# Mutating a minibinder against a nucleotidyltransferase domain-containing protein

The target is a nucleotidyltransferase domain-containing protein from Adlercreutzia.

Target sequence: MGNCFLAPRWPLGPSGRSRVTLAVSIWSARGGVVENSAIRTPAHPVGISDGLIEELASAIAGRVPGVRELILFGSRADGTYSSDSDLDLFVLVDGYERDRLHTTMACAAAAAAPARRRGLKRDVIAASVGDYRQRRAMAGSVEQEVYLKGVTIYAA

Starting binder: NSSEEKKEKVIDEIMDLLIEIAEANVGDVDPEEMEERLEKIEELARSGNIEKLREEAKEFVKDLFRATSIRGEAIERLDKYIDKLKNQ

A model of the two together, with the target as the first chain:
């Protein structure tokens, strides 16, 4: 029941050829192997296992080009989490292939199976290095929170 | 370059965005429910029912994106496409 190698399986109509079908365009995924040296074990508990960290890194960096860092933010990063807390994940990339929204959606899609296997909801946002540098100076931004309190779990 | 071709292209942009949003939340949603909602949304777009289209499409995005950090950006993009369709 568990593992499925098939394309996304939304059963959208019997024809399977309408644009409503979830046979989305394939973008090139690089091999999903991440170097062990790129994984960063948090110095304090964040409520997710090393195995989940490895799966997130492999899935995201394997699907999205130019991933520089994966950084936890929110309650898991500041230690106020409960077992039901969201997985709040910031993905720092070299640049966007199309735009920030599409990059964020690709990262969120890549994180879906690892998060679901652990019963975790996810909040994923991506930013380019340039946008991160600009926005981390802005009070109230997620980039500022990541800069001040984030916990890096992967660094290319 | 007909008016129908421009309208069809905008409908494609709307539906492609919504399908990509659904994929980003795969595993969090009931696939049969999503299929029914997407088919309804496409029907509304093709029939020119702009007010209902906007309502249904935005609710779809709100129901799918539990994380609010990107939801507003998705809705803003969707509104722009629907405005394009309205102006066809």
């Amino acid at each position: 029941m568990g593992n499925c190698f098939l394309a996304p399986r939304w059963p959208l109509g019997p024809s399977g050829r309408s644009r409503v079908t979830l046979a989305v365009s394939i973008w090139s995924a690089r091999g999903g192997v991440v170097e062990n040296s790129a994984i960063r074990t948090p110095a304090h508990p964040v409520g997710i296992s090393d195995g989940l960290i490895e799966e997130l890194a492999s899935a995201i960096a394997g699907r999205v080009p130019g991933v520089r860092e994966l950084i936890l933010f929110g309650s898991r990063a500041d230690g106020t989490y409960s077992s039901d807390s969201d997985l709040d994940l910031f993905v720092l990339v070299d640049g966007y292939e199309r735009d920030r929204l599409h990059t964020t959606m690709a990262c969120a899609a890549a994180a879906a199976a690892p998060a679901r296997r652990r019963g975790l909801k996810r909040d994923v946002i991506a930013a380019s290095v340039g946008d991160y540098r600009q926005r981390r100076a802005m009070a109230g931004s997620v980039e500022q929170e990541v800069y001040l309190k984030g916990v890096t779990i992967y660094a290319a | 370059n007909s008016s129908e071709e421009k309208k069809e292209k905008v409908i494609d942009e709307i539906m492609d965005l919504l399908i990509e949003i659904a994929e980003a939340n795969v595993g969090d949603v009931d696939p049969e429910e999503m299929e029914e909602r997407l088919e309804k949304i496409e029907e509304l777009a093709r029939s020119g029912n702009i007010e209902k289209l906007r309502e249904e499409a935005k609710e779809f995005v709100k129901d799918l994106f539990r994380a609010t950090s990107i939801r507003g950006e998705a809705i803003e993009r969707l509104d722009k496409y629907i405005d394009k369709l309205k102006n066809q």

All structures and effects on binding here are computed predictions, not laboratory measurements.

## Round 1

What happens when the binder changes E to K at position 23, P to A at 31 and R to F at 77? E23 and P31 graze target A109 and W10 respectively, while R77 forms a salt bridge with target D99 and rests against L101.

Prediction: The mutant is expected to be a weaker binder, so the starting design remains the incumbent. Binder F77 still meets target L101 but cannot form a salt bridge, which may contribute to the loss.

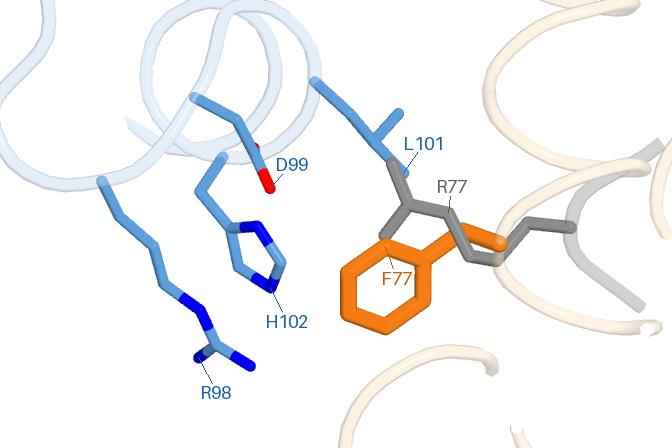
R to F at position 77 near target R98, D99, L101 and H102, with the old side chain gray, the new one orange and target residues blue. Each close-up shows one of several predicted models, with close polar atoms joined by dashes; the text counts only contacts that most of the models share.

## Round 2

What about A to G at position 22, D to S at 28, E to A at 39 and E to Y at 73? A22 touches target W10, D28 pairs with target R122, and E73 pairs with target R100 while touching L101. E39 has no regular partner.

Prediction: Predicted binding is greatly reduced. The binder cannot be placed reliably, so no contacts explain the result, though the lost acidic side chains are plausible causes.

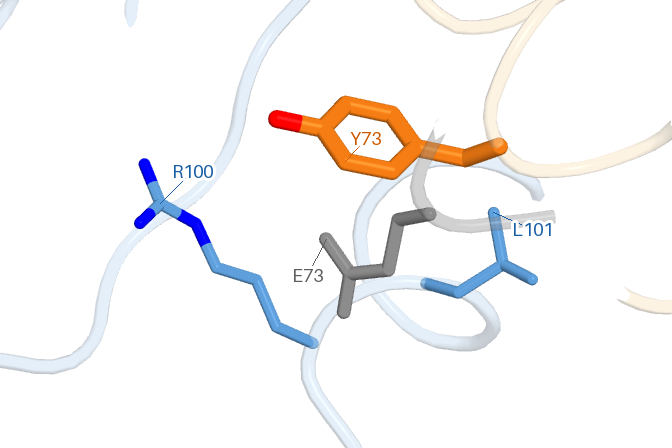
E to Y at position 73, beside target R100 and L101.

## Round 3

How does the binder respond to D to N at position 28 and R to E at 77? D28 has a salt bridge to target R122, and R77 has one to target D99, alongside a contact with L101.

Prediction: It is predicted to bind far better and becomes the incumbent. In a shifted pose, N28 lies against target K121 and hydrogen-bonds to the backbone of R122. E77 pairs with target R98, despite the like charge of D99 nearby. Either new arrangement could account for the gain.

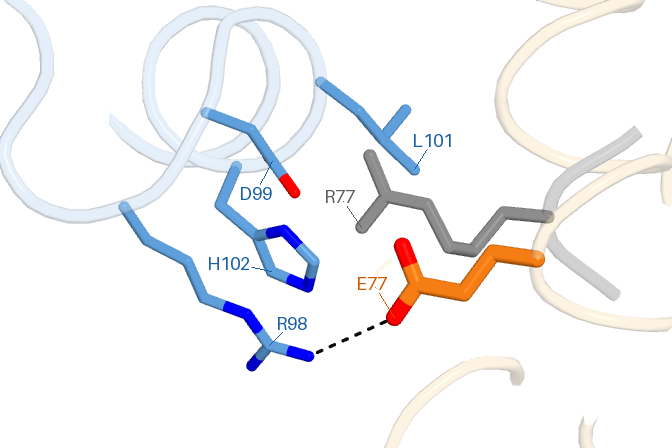
R to E at position 77, with target R98, D99, L101 and H102.

## Round 4

What follows from N to D at position 28 with E to R at 35? N28 contacts target K121 and the R122 backbone, while E35 has no lasting contact.

Prediction: This design is far inferior by the score. D28 only brushes target R122, and R35 sits near the positive target R9. The lost hydrogen bond and charge repulsion are both reasonable suspects.

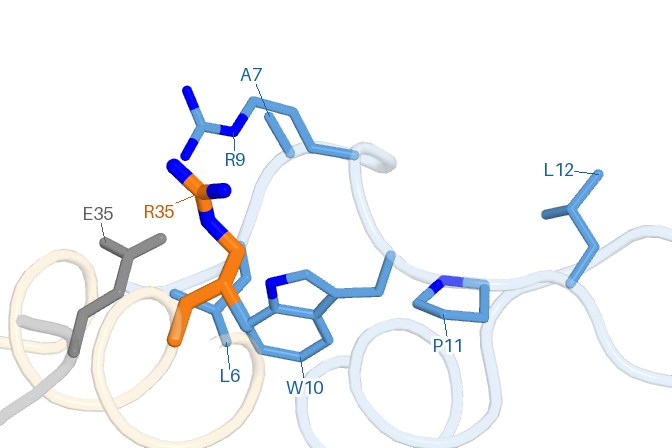
E to R at position 35, near target R9, W10 and P11.

## Round 5

What do D to W at position 12 and I to Q at 70 do? D12 has no settled partner, whereas I70 nestles against target R100, L101 and T104.

Prediction: Predicted binding is reduced. W12 spreads across target W10, P11, L12 and R19, but Q70 retains only target T104. A polar side chain may suit this largely hydrophobic patch poorly, at a cost the added tryptophan does not repay.

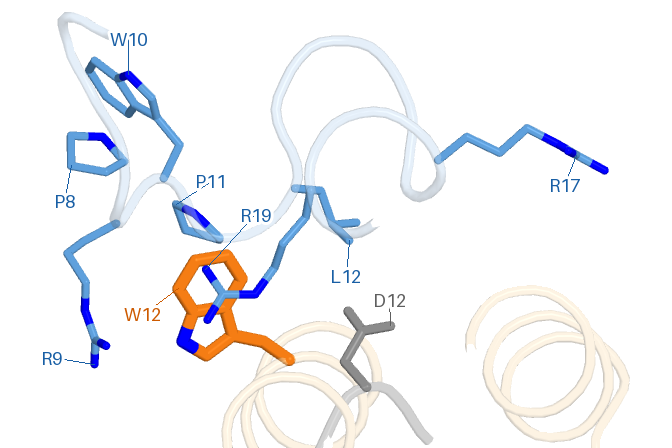
D to W at position 12, with target W10, P11, L12 and R19.

## Round 6

How do A to V at position 24 and F to V at 65 fare? Both old residues touch target M105. A24 also makes a backbone hydrogen bond to target R122, and F65 reaches target L101.

Prediction: A much weaker binder is expected, and no dependable pose emerges. Valine could be too bulky at 24, too short at 65, or both.

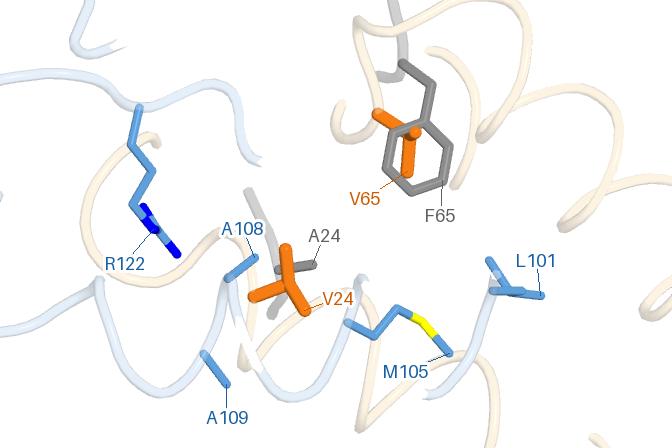
A to V at position 24 and F to V at 65, around target L101, M105 and R122.

## Round 7

What comes of D to E at position 12, A to K at 24 and E to Q at 35? Of these, only A24 has consistent contacts, with target M105 and R122.

Prediction: The mutant is predicted to bind far worse, and its placement is uncertain. As in round 6, a larger residue at 24 may crowd the target, although neither round isolates that mutation.

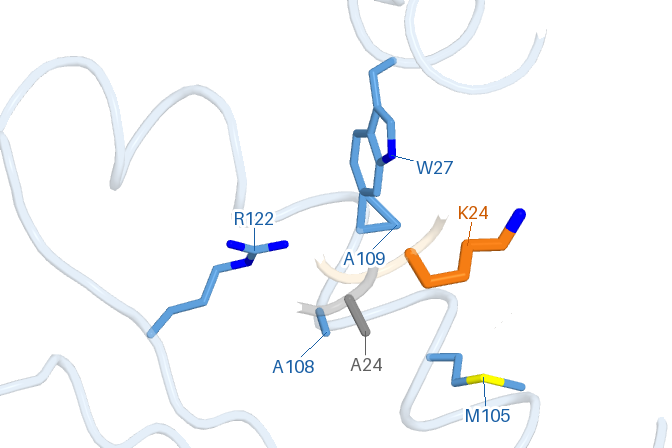
A to K at position 24, near target W27, M105, A109 and R122.

## Round 8

What if the binder takes D to W at position 12, S to W at 69 and A to W at 74? D12 lacks a stable contact, S69 hydrogen-bonds to target R100, and A74 sits against target L101.

Prediction: By the score, the result is far inferior, with no reliable pose. W12 was compatible with a pose in round 5, which points tentatively to excess bulk at 69 or 74.

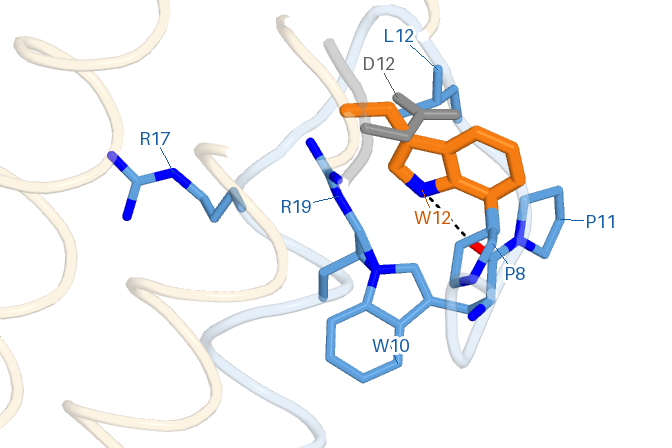
D to W at position 12, near target P8, W10, R17 and R19.

## Round 9

What is the effect of reversing charges, with R to D at position 66 and E to K at 73? R66 forms a salt bridge with target D86, as E73 does with target R100.

Prediction: Predicted binding is sharply reduced. D66 faces the acidic target D86 and D123, and K73 merely skims target L101. Both reversals probably spoil the charge match, and binder N28 loses its contacts too.

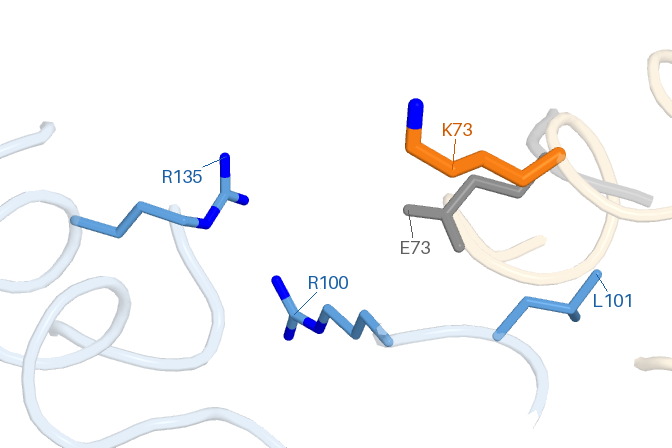
E to K at position 73, with target R100, L101 and R135.

## Round 10

How about E to Q at position 20, V to A at 26, G to A at 27 and S to T at 69? E20 touches target M105, V26 contacts target W27 and R122, and S69 hydrogen-bonds to target R100. G27 has no regular partner.

Prediction: This is expected to be a much weaker binder. The pose moves, with A27 reaching target A112 and R116 and T69 reaching target D123 and I125. However, the hydrogen bonds from positions 26 and 28 to target R122 disappear, as does the one from 69 to target R100. Those may matter more than the new contacts.

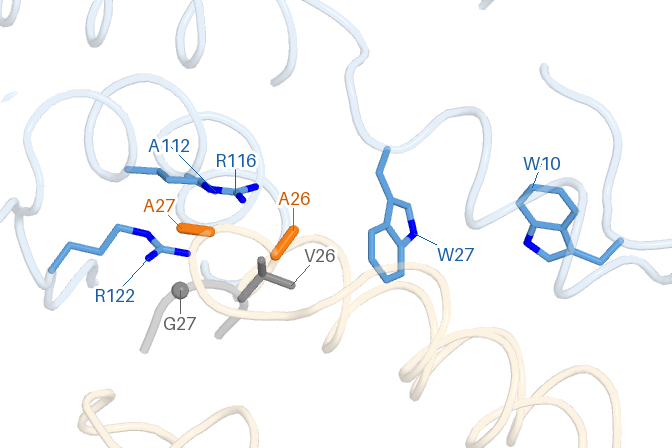
V to A at position 26 and G to A at 27, near target W27, A112, R116 and R122.

## Round 11

Where do D to E at position 16, I to F at 19, A to G at 22 and P to E at 31 lead? D16 pairs with target R19, and I19 touches target V20. A22 and P31 make no lasting contact.

Prediction: Predicted binding is improved, and these mutations join the incumbent. The binder shifts, placing F19 against target A23 and W27, while E31 forms a salt bridge with target R116. E16 and G22 make only glancing contacts, so the aromatic ring and new charge pair are the likelier contributors.

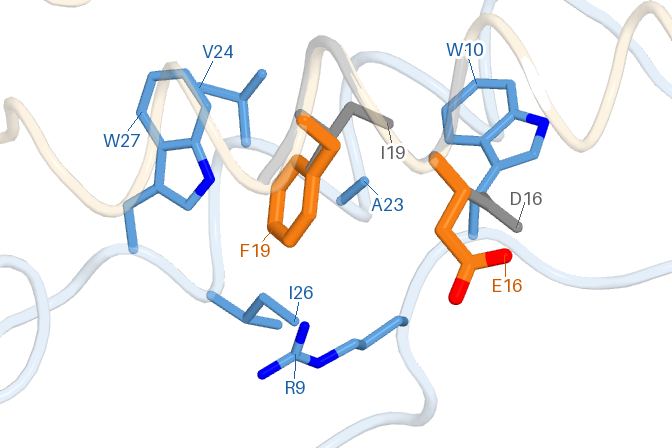
I to F at position 19 and D to E at 16 near target R9, W10, A23 and W27, with the old binder overlaid on the new pose.

## Round 12

What happens with E to P at position 31 and E to K at 73? These glutamates pair with target R116 and R100 respectively.

Prediction: The design is predicted to bind worse. P31 only grazes target V24, and K73 only grazes target L101. Both salt bridges are gone, suggesting that acidic partners for the target's arginines are useful.

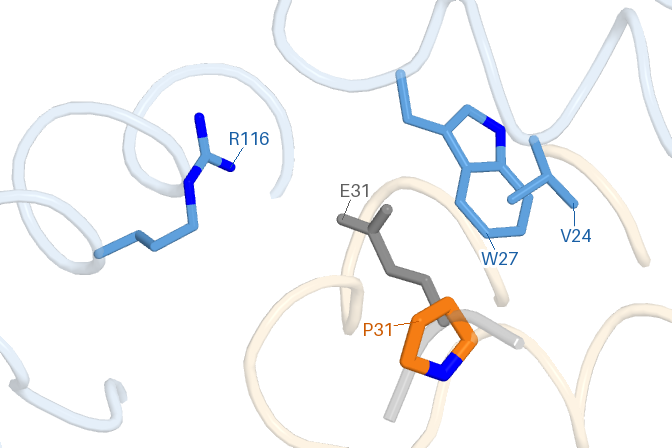
E to P at position 31, with target V24, W27 and R116.

## Round 13

What do L to I at position 38, R to Y at 46 and A to H at 67 bring? L38 lightly touches target V20, A67 brushes target D123, and R46 has no settled contact.

Prediction: The mutant is superior by the score and becomes the incumbent. With the pose adjusted, H67 hydrogen-bonds to target D123 and fits against I125 and V142. Histidine's polar ring plausibly suits this mixed acidic and hydrophobic patch. I38 and Y46 have little or no target contact, though they may still contribute.

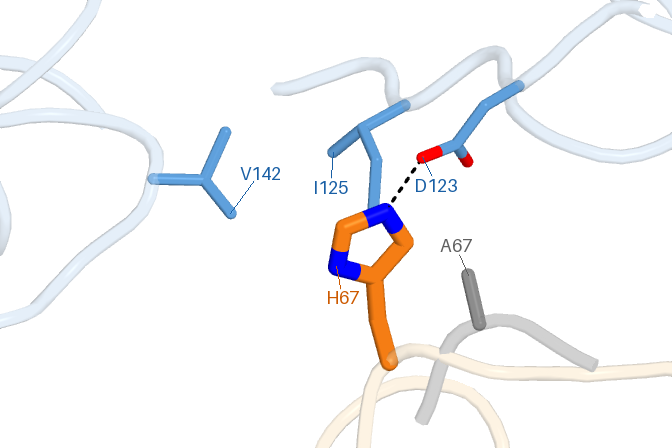
A to H at position 67, with target D123, I125 and V142.

## Round 14

How do N to D at position 28, E to R at 35, I to L at 38 and I to V at 70 combine? N28 contacts target K121 and R122, and I70 meets target R100, L101, T104 and I125. E35 and I38 lack steady partners.

Prediction: The combination is predicted to bind far worse. D28 trades the backbone hydrogen bond for a salt bridge with target R122, and V70 loses target R100 and I125, although R35 and L38 gain contacts. Round 4 shares the mutations at 28 and 35, casting suspicion on that pair without separating them.

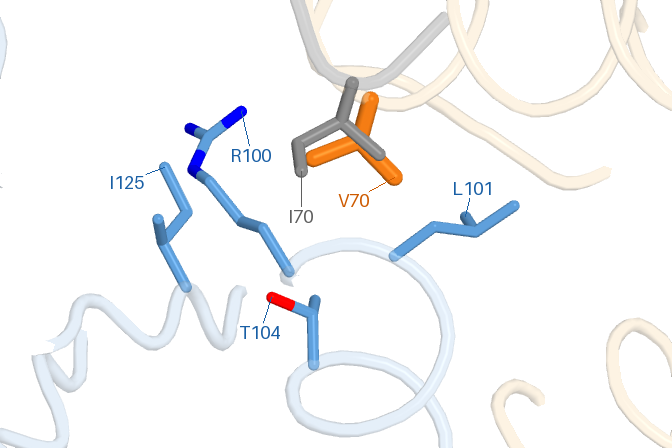
I to V at position 70, among target R100, L101, T104 and I125.

## Round 15

What results from D to E at position 12, I to L at 70, A to L at 74 and E to Q at 77? D12 skims target R19, I70 sits among target R100, L101, T104 and I125, and A74 touches target L101. E77 pairs with target R98 and hydrogen-bonds to H102.

Prediction: A weaker binder is expected. L74 reaches target L101 and M105, but L70 keeps only target I125, and Q77 loses both the salt bridge and the hydrogen bond. Altered shape or lost charge could be responsible.

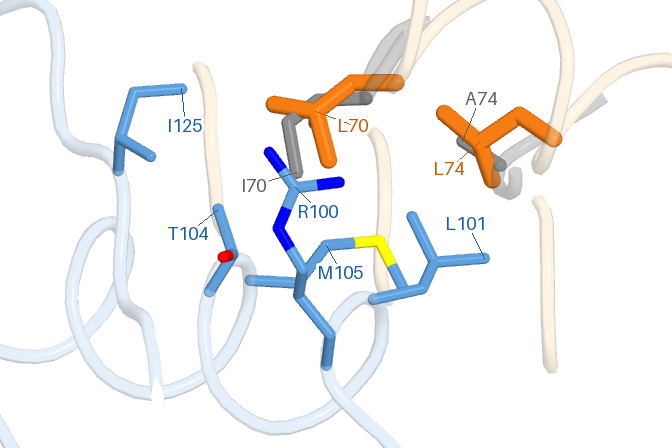
I to L at position 70 and A to L at 74, near target L101, T104, M105 and I125.

## Round 16

What about F to Y at position 19, E to G at 39 and R to K at 66? F19 now rests on target W10 and V20, R66 pairs with target D86 and D123, and E39 has no consistent contact.

Prediction: Predicted binding is essentially unchanged, and the incumbent stays. Y19 moves to target F5, and K66 keeps the salt bridge to target D86. Retaining an aromatic ring and a positive charge may be enough.

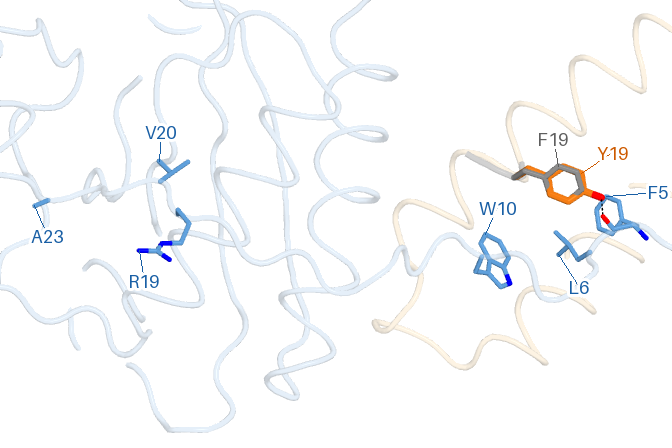
F to Y at position 19, near target F5, W10 and V20.

## What this target wants from a binder

The best design comes from round 13 and also carries the mutations of rounds 3 and 11. It is predicted to bind far better than the start, with a confidently modelled interface.

Final binder: NSSEEKKEKVIDEIMELLFEIGEANVGNVDEEEMEERIEKIEELAYSGNIEKLREEAKEFVKDLFRHTSIRGEAIEELDKYIDKLKNQ

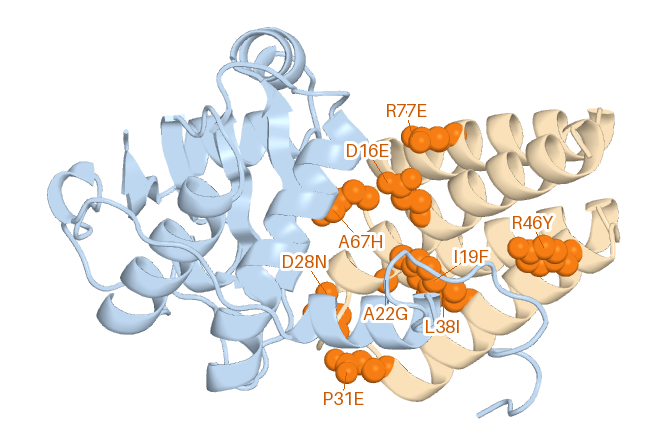
The whole final complex, with the target pale blue, the binder pale orange and side chains that differ from the start as orange spheres.

Every round changes several residues, so preferences at single positions are inferences. The predictions favor a close hydrophobic fit around target L101, T104, M105 and I125. Binder L17, I21, A24 and F65 cover target M105, while binder I70 and A74 meet target L101. Isoleucine appears best at 70, where designs with glutamine, valine or leucine all lose ground. Small residues are favored at 24, 69 and 74.

Beside this patch, the predictions favor backbone hydrogen bonds to target R122 from binder positions 23, 24 and 26, with asparagine at 28 bonding to that arginine's backbone. They also favor histidine at 67 against target D123, and an aromatic residue at 19.

The preferred charges complement the target: glutamates at binder positions 31, 73 and 77 for target R116, R100 and R98 respectively, and arginine or lysine at 66 for target D86. The predictions argue against reversing or removing those charges, enlarging the small residues, and combining aspartate at 28 with arginine at 35, even when the mutant gains contacts elsewhere.